# A nanobody across the helix and strands of a HicB-like protein

An aspartate stood on a helix of our target, a HicB-like antitoxin domain-containing protein, offering hydrogen bonds beside a methionine, an alanine and a glycine.

The target: MKKAFRYNIIFRPEPEGGFTAIIPSLPGCVTHGRNLLEAKRMATDAIEGYIASLEKHKEPIPNDEENFFASVEVKSIHVHG

The starting nanobody: QWQLVESGGGLVQAGGSLRLSCTASGFTFSLYVMGWYRQTAGNEREWVALILTRGHQQYADSVKGRFTISRDNAKNTVYLQMNSLKPEDTAVYYCTAVRQIGGFGLLKYWGQGTPVTVSS

In silico complex, binder last:
């Protein structure tokens, strides 16, 4: 492969069991697995299909290689408590 | 107001076929990942199939090769073609619609279900 493409995945546990996998950099790329291993496999498959569709239609292909997750804590200024 | 209405369920002999339909209204259908779950009495709902917004299809291992999911965005309808049906496929089948909103938010809608019975 000429260039590595990396995509960040968010896994959400579902009330009905299993996980929803969301790929934020690929709008509409949302899938499911019965457990984390399956959800990761399904996410990989979904990403590959999404990218293939982008290539077919000559659309720009996002890449998360440079993207990072971080967290900050913020103060509530509109709620007393 | 959104709505998901399933149809096409019924009684069928093992080895037979059924086609389920789910017609959506009240939201922009093409933006949603559509899917099917099923539930037997006394058990949790089980994922069956998904069709993503760009048309990519995914299936649970138990139904691969026998079931086909498809969508018609012009009719706001998702289909599940079920072939080579087995008694183990007996369940209430639920249509789902899922959309990511914002960063990590999800909208998820469920239909009321359509019963499928596969007799031996």
């Amino acid at each position: 492969m000429k260039k590595a493409f990396r995509y960040n995945i968010i896994f959400r546990p579902e009330p009905e069991g299993g996980f929803t996998a969301i790929i934020p950099s690929l709008p509409g790329c949302v899938t499911h697995g019965r457990n984390l291993l399956e959800a990761k496999r399904m996410a990989t498959d979904a990403i590959e299909g999404y990218i293939a569709s982008l290539e077919k239609h000559k659309e720009p292909i996002p890449n998360d290689e440079e993207n990072f997750f971080a967290s900050v804590e913020v103060k509530s200024i509109h709620v007393h408590g | 107001q959104w709505q998901l209405v399933e149809s096409g369920g019924g009684l069928v002999q093992a080895g037979g076929s059924l086609r389920l339909s789910c017609t959506a209204s009240g939201f922009t259908f093409s933006l949603y990942v559509m899917g099917w779950y099923r539930q037997t009495a006394g058990n949790e709902r089980e994922w069956v199939a998904l069709i993503l917004t760009r048309g990519h299809q995914q299936y649970a291992d138990s139904v691969k090769g026998r079931f086909t999911i498809s969508r018609d965005n012009a009719k706001n309808t998702v289909y599940l073609q079920m072939n080579s049906l087995k008694p183990e496929d007996t369940a209430v089948y639920y249509c789902t619609a899922v959309r990511q909103i914002g960063g990590f938010g999800l909208l998820k809608y469920w239909g009321q279900g359509t019963p499928v019975t596969v007799s031996s």

Numbering ran sequentially along each chain. That aspartate, target D45, met H56 and Q58 of the binder's CDR2 loop, while CDR3 lay over the target's strands at I10, R12 and I22. All structures and binding effects here came from computation, not measurement.

## The helix and its neighboring strands

The first step changed the binder's T to L at position 53 and Q to V at position 100. The variant was predicted to be less able to bind than the start. In CDR2, L53 settled against target G28, which threonine had only grazed. In CDR3, V100 kept target I22 and added V30. These extra contacts did not explain the loss, and the starting design stayed.

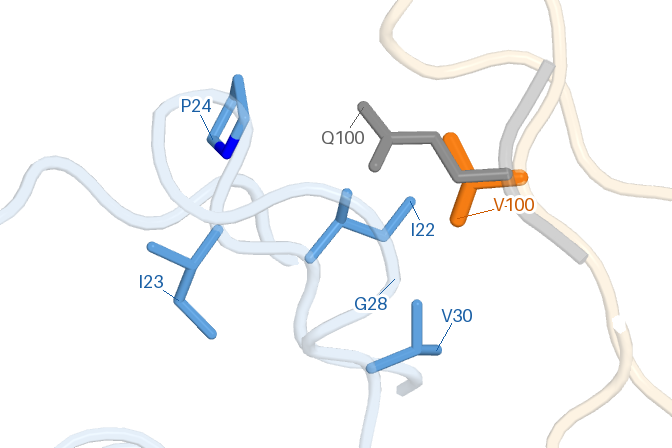
Q to V at position 100, with the old side chain gray, the new one orange, and target residues including I22 and V30 blue. Each close-up shows one of several predicted models, with close polar atoms joined by dashes; a bond that most other predictions lack is treated as absent in the text.

Replacing R with K at position 54 and H with Y at position 56 left a weaker predicted binder than the start. Lysine kept arginine's salt bridge to target E59 and contact with Y50, but lost target S53. Tyrosine still hydrogen-bonded to target D45, though no longer to its backbone. Either replacement may have loosened the hold on the helix.

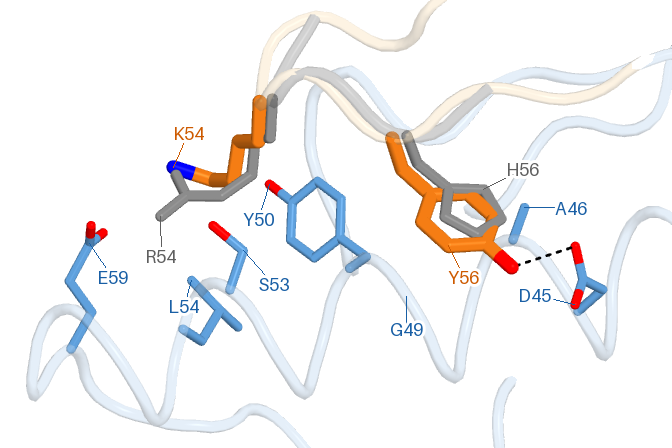
R to K at position 54 and H to Y at position 56, with target D45, Y50, S53 and E59.

With L to E at position 50 and G to K at position 103, the modelled complex appeared less stable than the start. Binder L50 had rested on target T31 and H32; glutamate hydrogen-bonded to T31 and the H32 backbone. Those bonds may not have repaid the cost of taking a charge out of water. Binder K103 only brushed target I10 and I22.

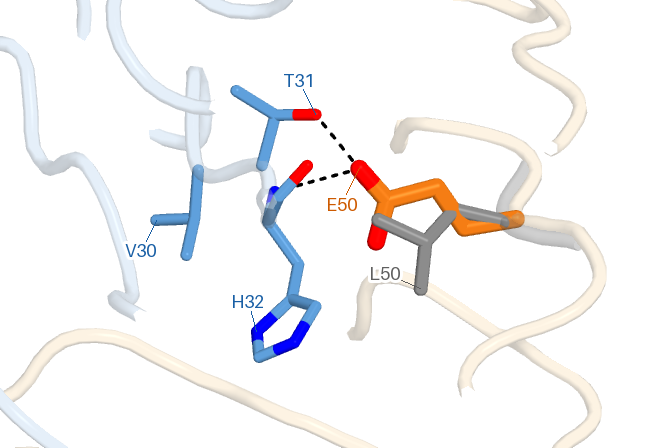
L to E at position 50, with target V30, T31 and H32.

## CDR3 and the strand carrying target R12

The variant with F to I at position 104 and L to N at position 106 was expected to bind less well than the start. Isoleucine kept target I10 but lost F69 and the backbone hydrogen bond to target R12. Asparagine gained a bond to R12, giving up leucine's fit against target R12, T20 and I22. Uncovering that patch was one plausible cost.

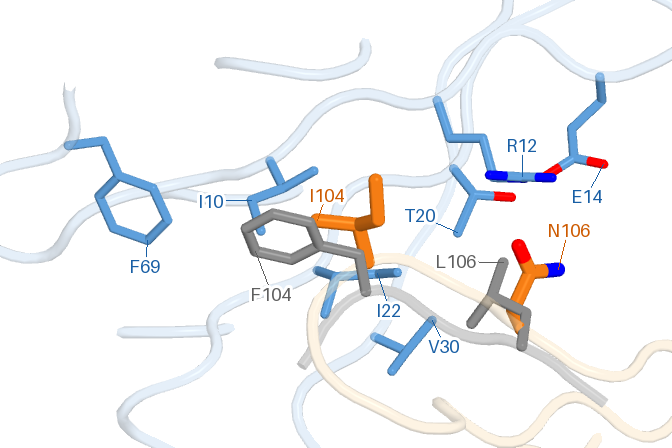
F to I at position 104 and L to N at position 106, with target I10, R12, T20, I22 and F69.

Changing F to G at position 104 and L to E at position 107 left a stronger predicted binder, and both were carried forward. Glycine gave up the ring's contacts with target I10 and F69 but kept the backbone bond to R12. Position 107 had no lasting target contact before or after. The contacts did not explain the gain; perhaps glycine eased the loop's shape, or glutamate better suited a spot facing water.

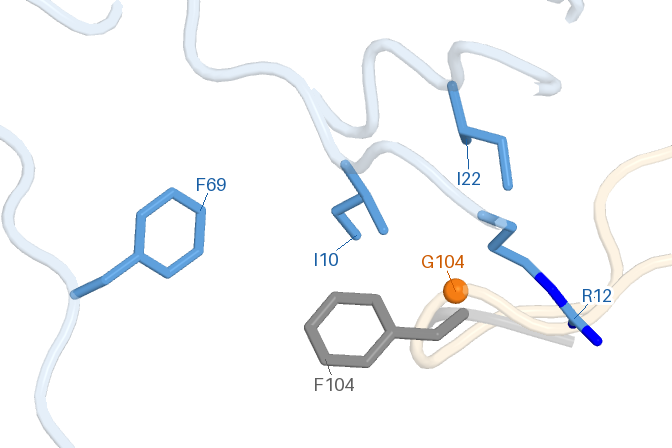
F to G at position 104, with target I10, R12, I22 and F69.

## CDR2 around target Y50 and E59

Carrying R to Y at position 54 and G to L at position 104, the computed complex appeared less stable than the best design so far. Tyrosine lay along target G49, Y50 and S53 and bonded to the A46 backbone, but lost the E59 salt bridge and S53 hydrogen bond. Leucine regained target I10, while binder L52 slipped off target C29. The added packing apparently could not cover the losses.

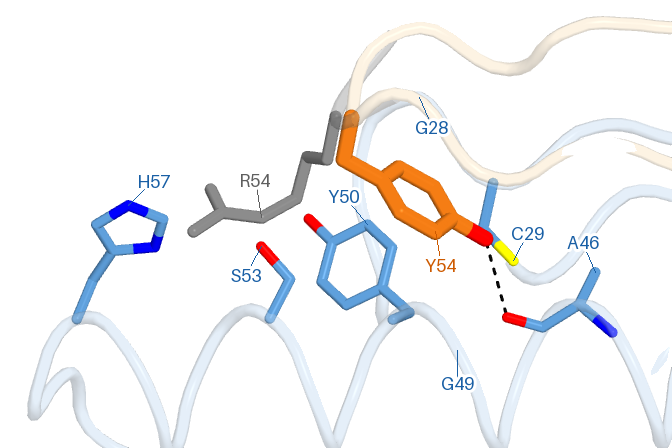
R to Y at position 54, with target A46, G49, Y50 and S53.

Next came L to K at position 50 and R to E at position 54, predicted to leave the nanobody far less able to bind. Lysine still lay against target T31 and H32, and glutamate against target Y50 and S53. But the salt bridge was gone, and an acid near target E59 probably brought repulsion. Partly burying lysine may have added to the cost.

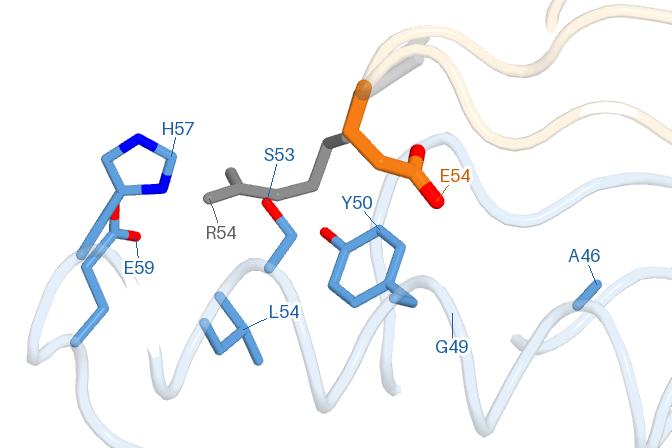
R to E at position 54, with target Y50, S53 and E59.

Changing R to K at position 54 and Q to D at position 58 left a much weaker predicted binder. No reliable bound arrangement emerged, so the new contacts were unknown. Binder Q58 had hydrogen-bonded to target T31, D45 and the M42 backbone. Aspartate, being shorter and negative, could have missed those partners and repelled D45.

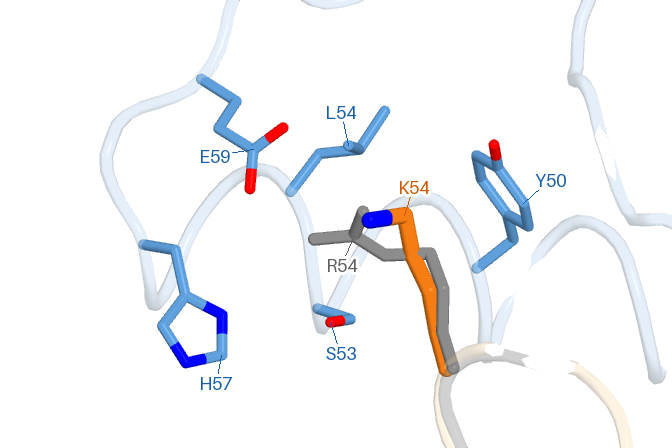
R to K at position 54, with target Y50, S53 and E59.

With L to N at position 50 and R to L at position 54, the modelled complex looked far less stable than the best design so far. Asparagine scarcely reached target T31 and H32. Leucine retained target Y50 but lost S53 and E59, having no polar tip to offer them. Both sites seemed to lose their grip.

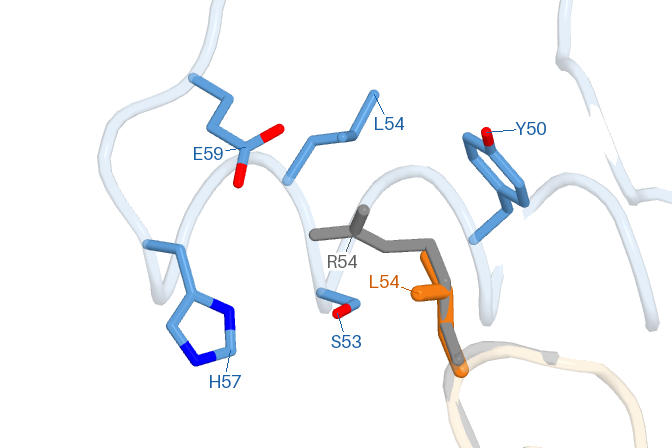
R to L at position 54, with target Y50, S53 and E59.

The variant with L to I at position 52 and Q to R at position 100 was predicted to be better able to bind, and became the best design so far. Position 52 shifted from target C29 and A46 to Y50. Arginine kept target I22 and exchanged V30 for P24, its long stem plausibly suiting these nonpolar neighbors. Binder T53 also gained a backbone-to-backbone hydrogen bond with target G28, and binder R54 reached target L54. CDR2 may have seated more snugly, though neither replacement could be credited alone.

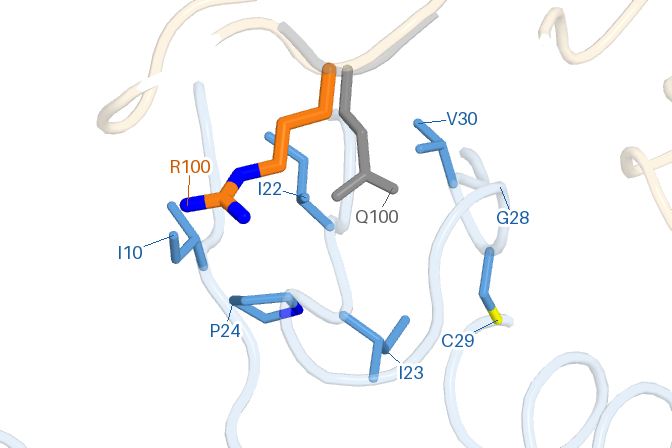
Q to R at position 100, with target I22, P24 and V30.

## The surface from target V30 to D45

Changing H to Q at position 56 and Q to Y at position 58 gave a much weaker predicted binder than that new design. Glutamine bonded to the backbone of target G49, and tyrosine to that of A46, so neither hydrogen-bonded to target D45 any longer. Binder I52 lost target Y50, and binder D61 approached the like-charged target E38. The bulky ring may have displaced the loop.

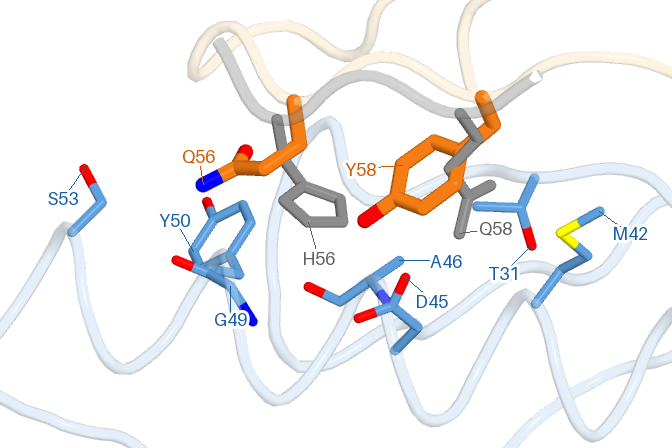
H to Q at position 56 and Q to Y at position 58, with target T31, D45, A46 and G49.

Carrying V to L at position 33 and T to Q at position 53, the complex was computed to be far less stable than the best design so far, and its geometry was uncertain. In CDR1, V33 had rested on target V30, while binder T53 had held the backbone of target G28. Longer side chains may have crowded this close approach.

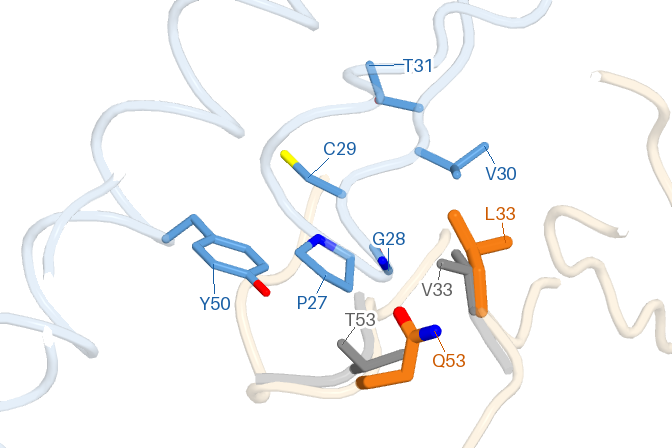
V to L at position 33 and T to Q at position 53, with target G28, C29 and V30.

Pairing V to L at position 33 with H to T at position 56 was expected to leave the nanobody much less able to bind. It could not be placed on the target with confidence. Threonine might have fallen short of target D45, which histidine had bonded to while covering A46 and G49, but the leucine was an equally plausible cause.

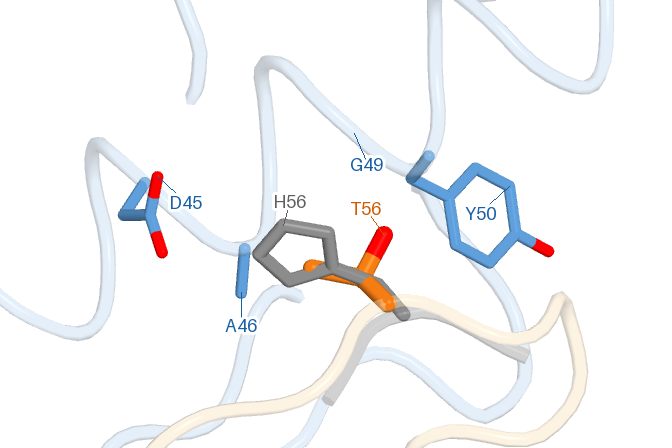
H to T at position 56, with target D45, A46 and G49.

The step with Q to K at position 58 and G to W at position 105 left a far weaker predicted binder. Lysine formed a salt bridge with target D45 but lost the hydrogen bonds to target T31 and the M42 backbone. Tryptophan, like glycine, only skimmed target R12. New contacts elsewhere, including a salt bridge from binder D61 to target R34, did not rescue it. The lost amide or a less flexible CDR3 may have mattered more.

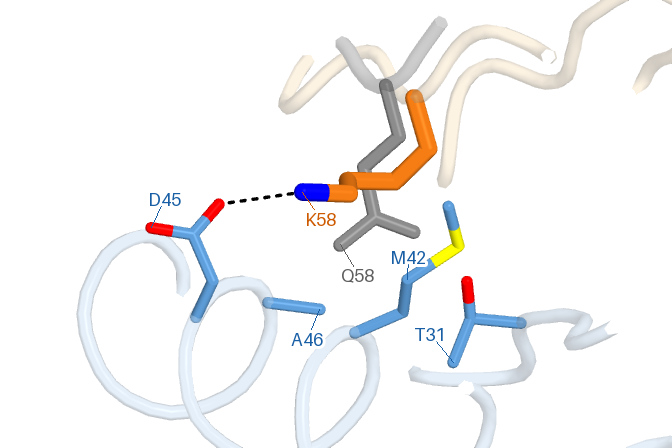
Q to K at position 58, with target T31, M42 and D45.

With V to L at position 33 and R to M at position 54, the modelled complex appeared far less stable than the best design so far. There was no trustworthy structure to read. Uncharged methionine could not have kept the salt bridge to target E59, and leucine may again have crowded target V30.

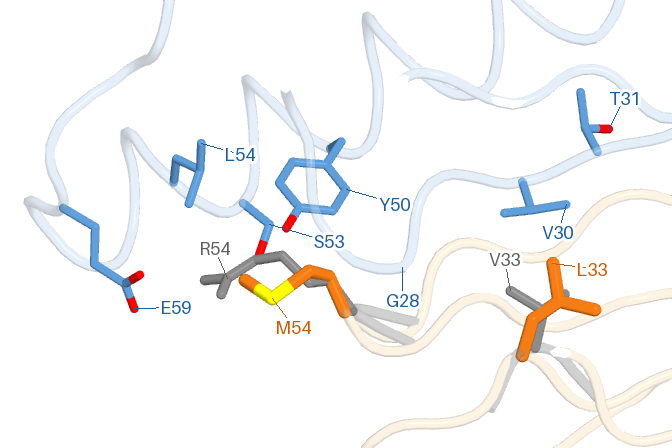
V to L at position 33 and R to M at position 54, with target V30, Y50, S53 and E59.

The variant with Q to L at position 58 and G to D at position 104 was predicted to bind about as well as the best design so far, and was not carried forward. Leucine traded glutamine's hydrogen bonds for packing against target T31, M42, D45 and A46, while aspartate preserved the backbone bond to target R12. Elsewhere, binder D61 paired with target R41 but neared E38, and binder Y37 lost its bond to target E14. Gains and losses may have cancelled.

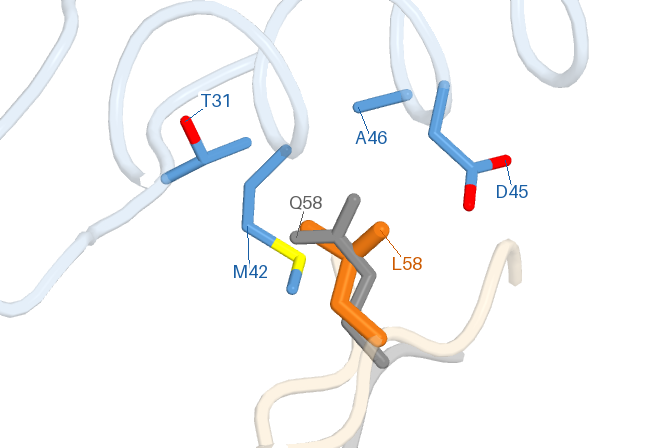
Q to L at position 58, with target T31, M42, D45 and A46.

## The whole interface

The overall best design carried L to I at position 52, Q to R at position 100, F to G at position 104 and L to E at position 107. It was predicted to bind far better than the start, with a confidently modelled interface.

Its sequence: QWQLVESGGGLVQAGGSLRLSCTASGFTFSLYVMGWYRQTAGNEREWVALIITRGHQQYADSVKGRFTISRDNAKNTVYLQMNSLKPEDTAVYYCTAVRRIGGGGLEKYWGQGTPVTVSS

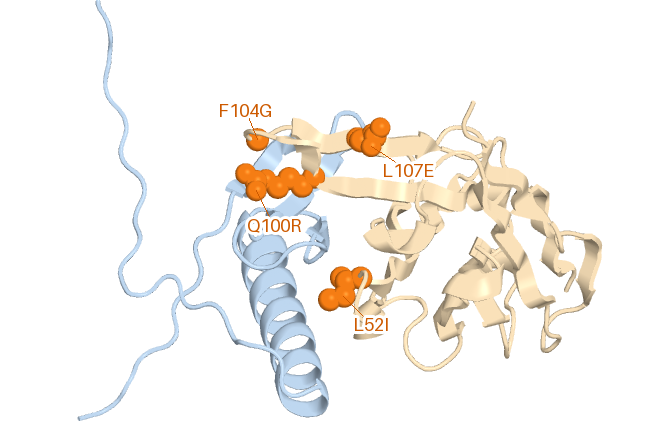
The final complex, with the target pale blue, the binder pale orange and side chains that differ from the start as orange spheres.

So what did this target want? Replacements always came in pairs, so each preference remained an inference. Along the helix, the predictions favored binder R54, which combined packing on target Y50 with bonds to S53 and E59. They favored hydrogen-bonding partners for target D45 in binder H56 and Q58, although leucine at 58 appeared tolerable. Binder I52 and R100 were favored together, with binder T53 holding the backbone of target G28.

Over the strands, the predictions favored nonpolar binder residues: V33 on target V30, L50 on target T31, and L106 across target R12, T20 and I22. Position 104 seemed to need its backbone bond more than a large side chain. Binder K108, paired with target E14 and E16, went untested, as did the framework contacts from Y37, W47 and W110.

The predictions argued against giving up the binder's arginine at 54, putting polar residues at 50 or 106, or enlarging 33 or 53. They also disfavored designs that replaced histidine at 56 or put a charge or ring at 58, even when new contacts appeared.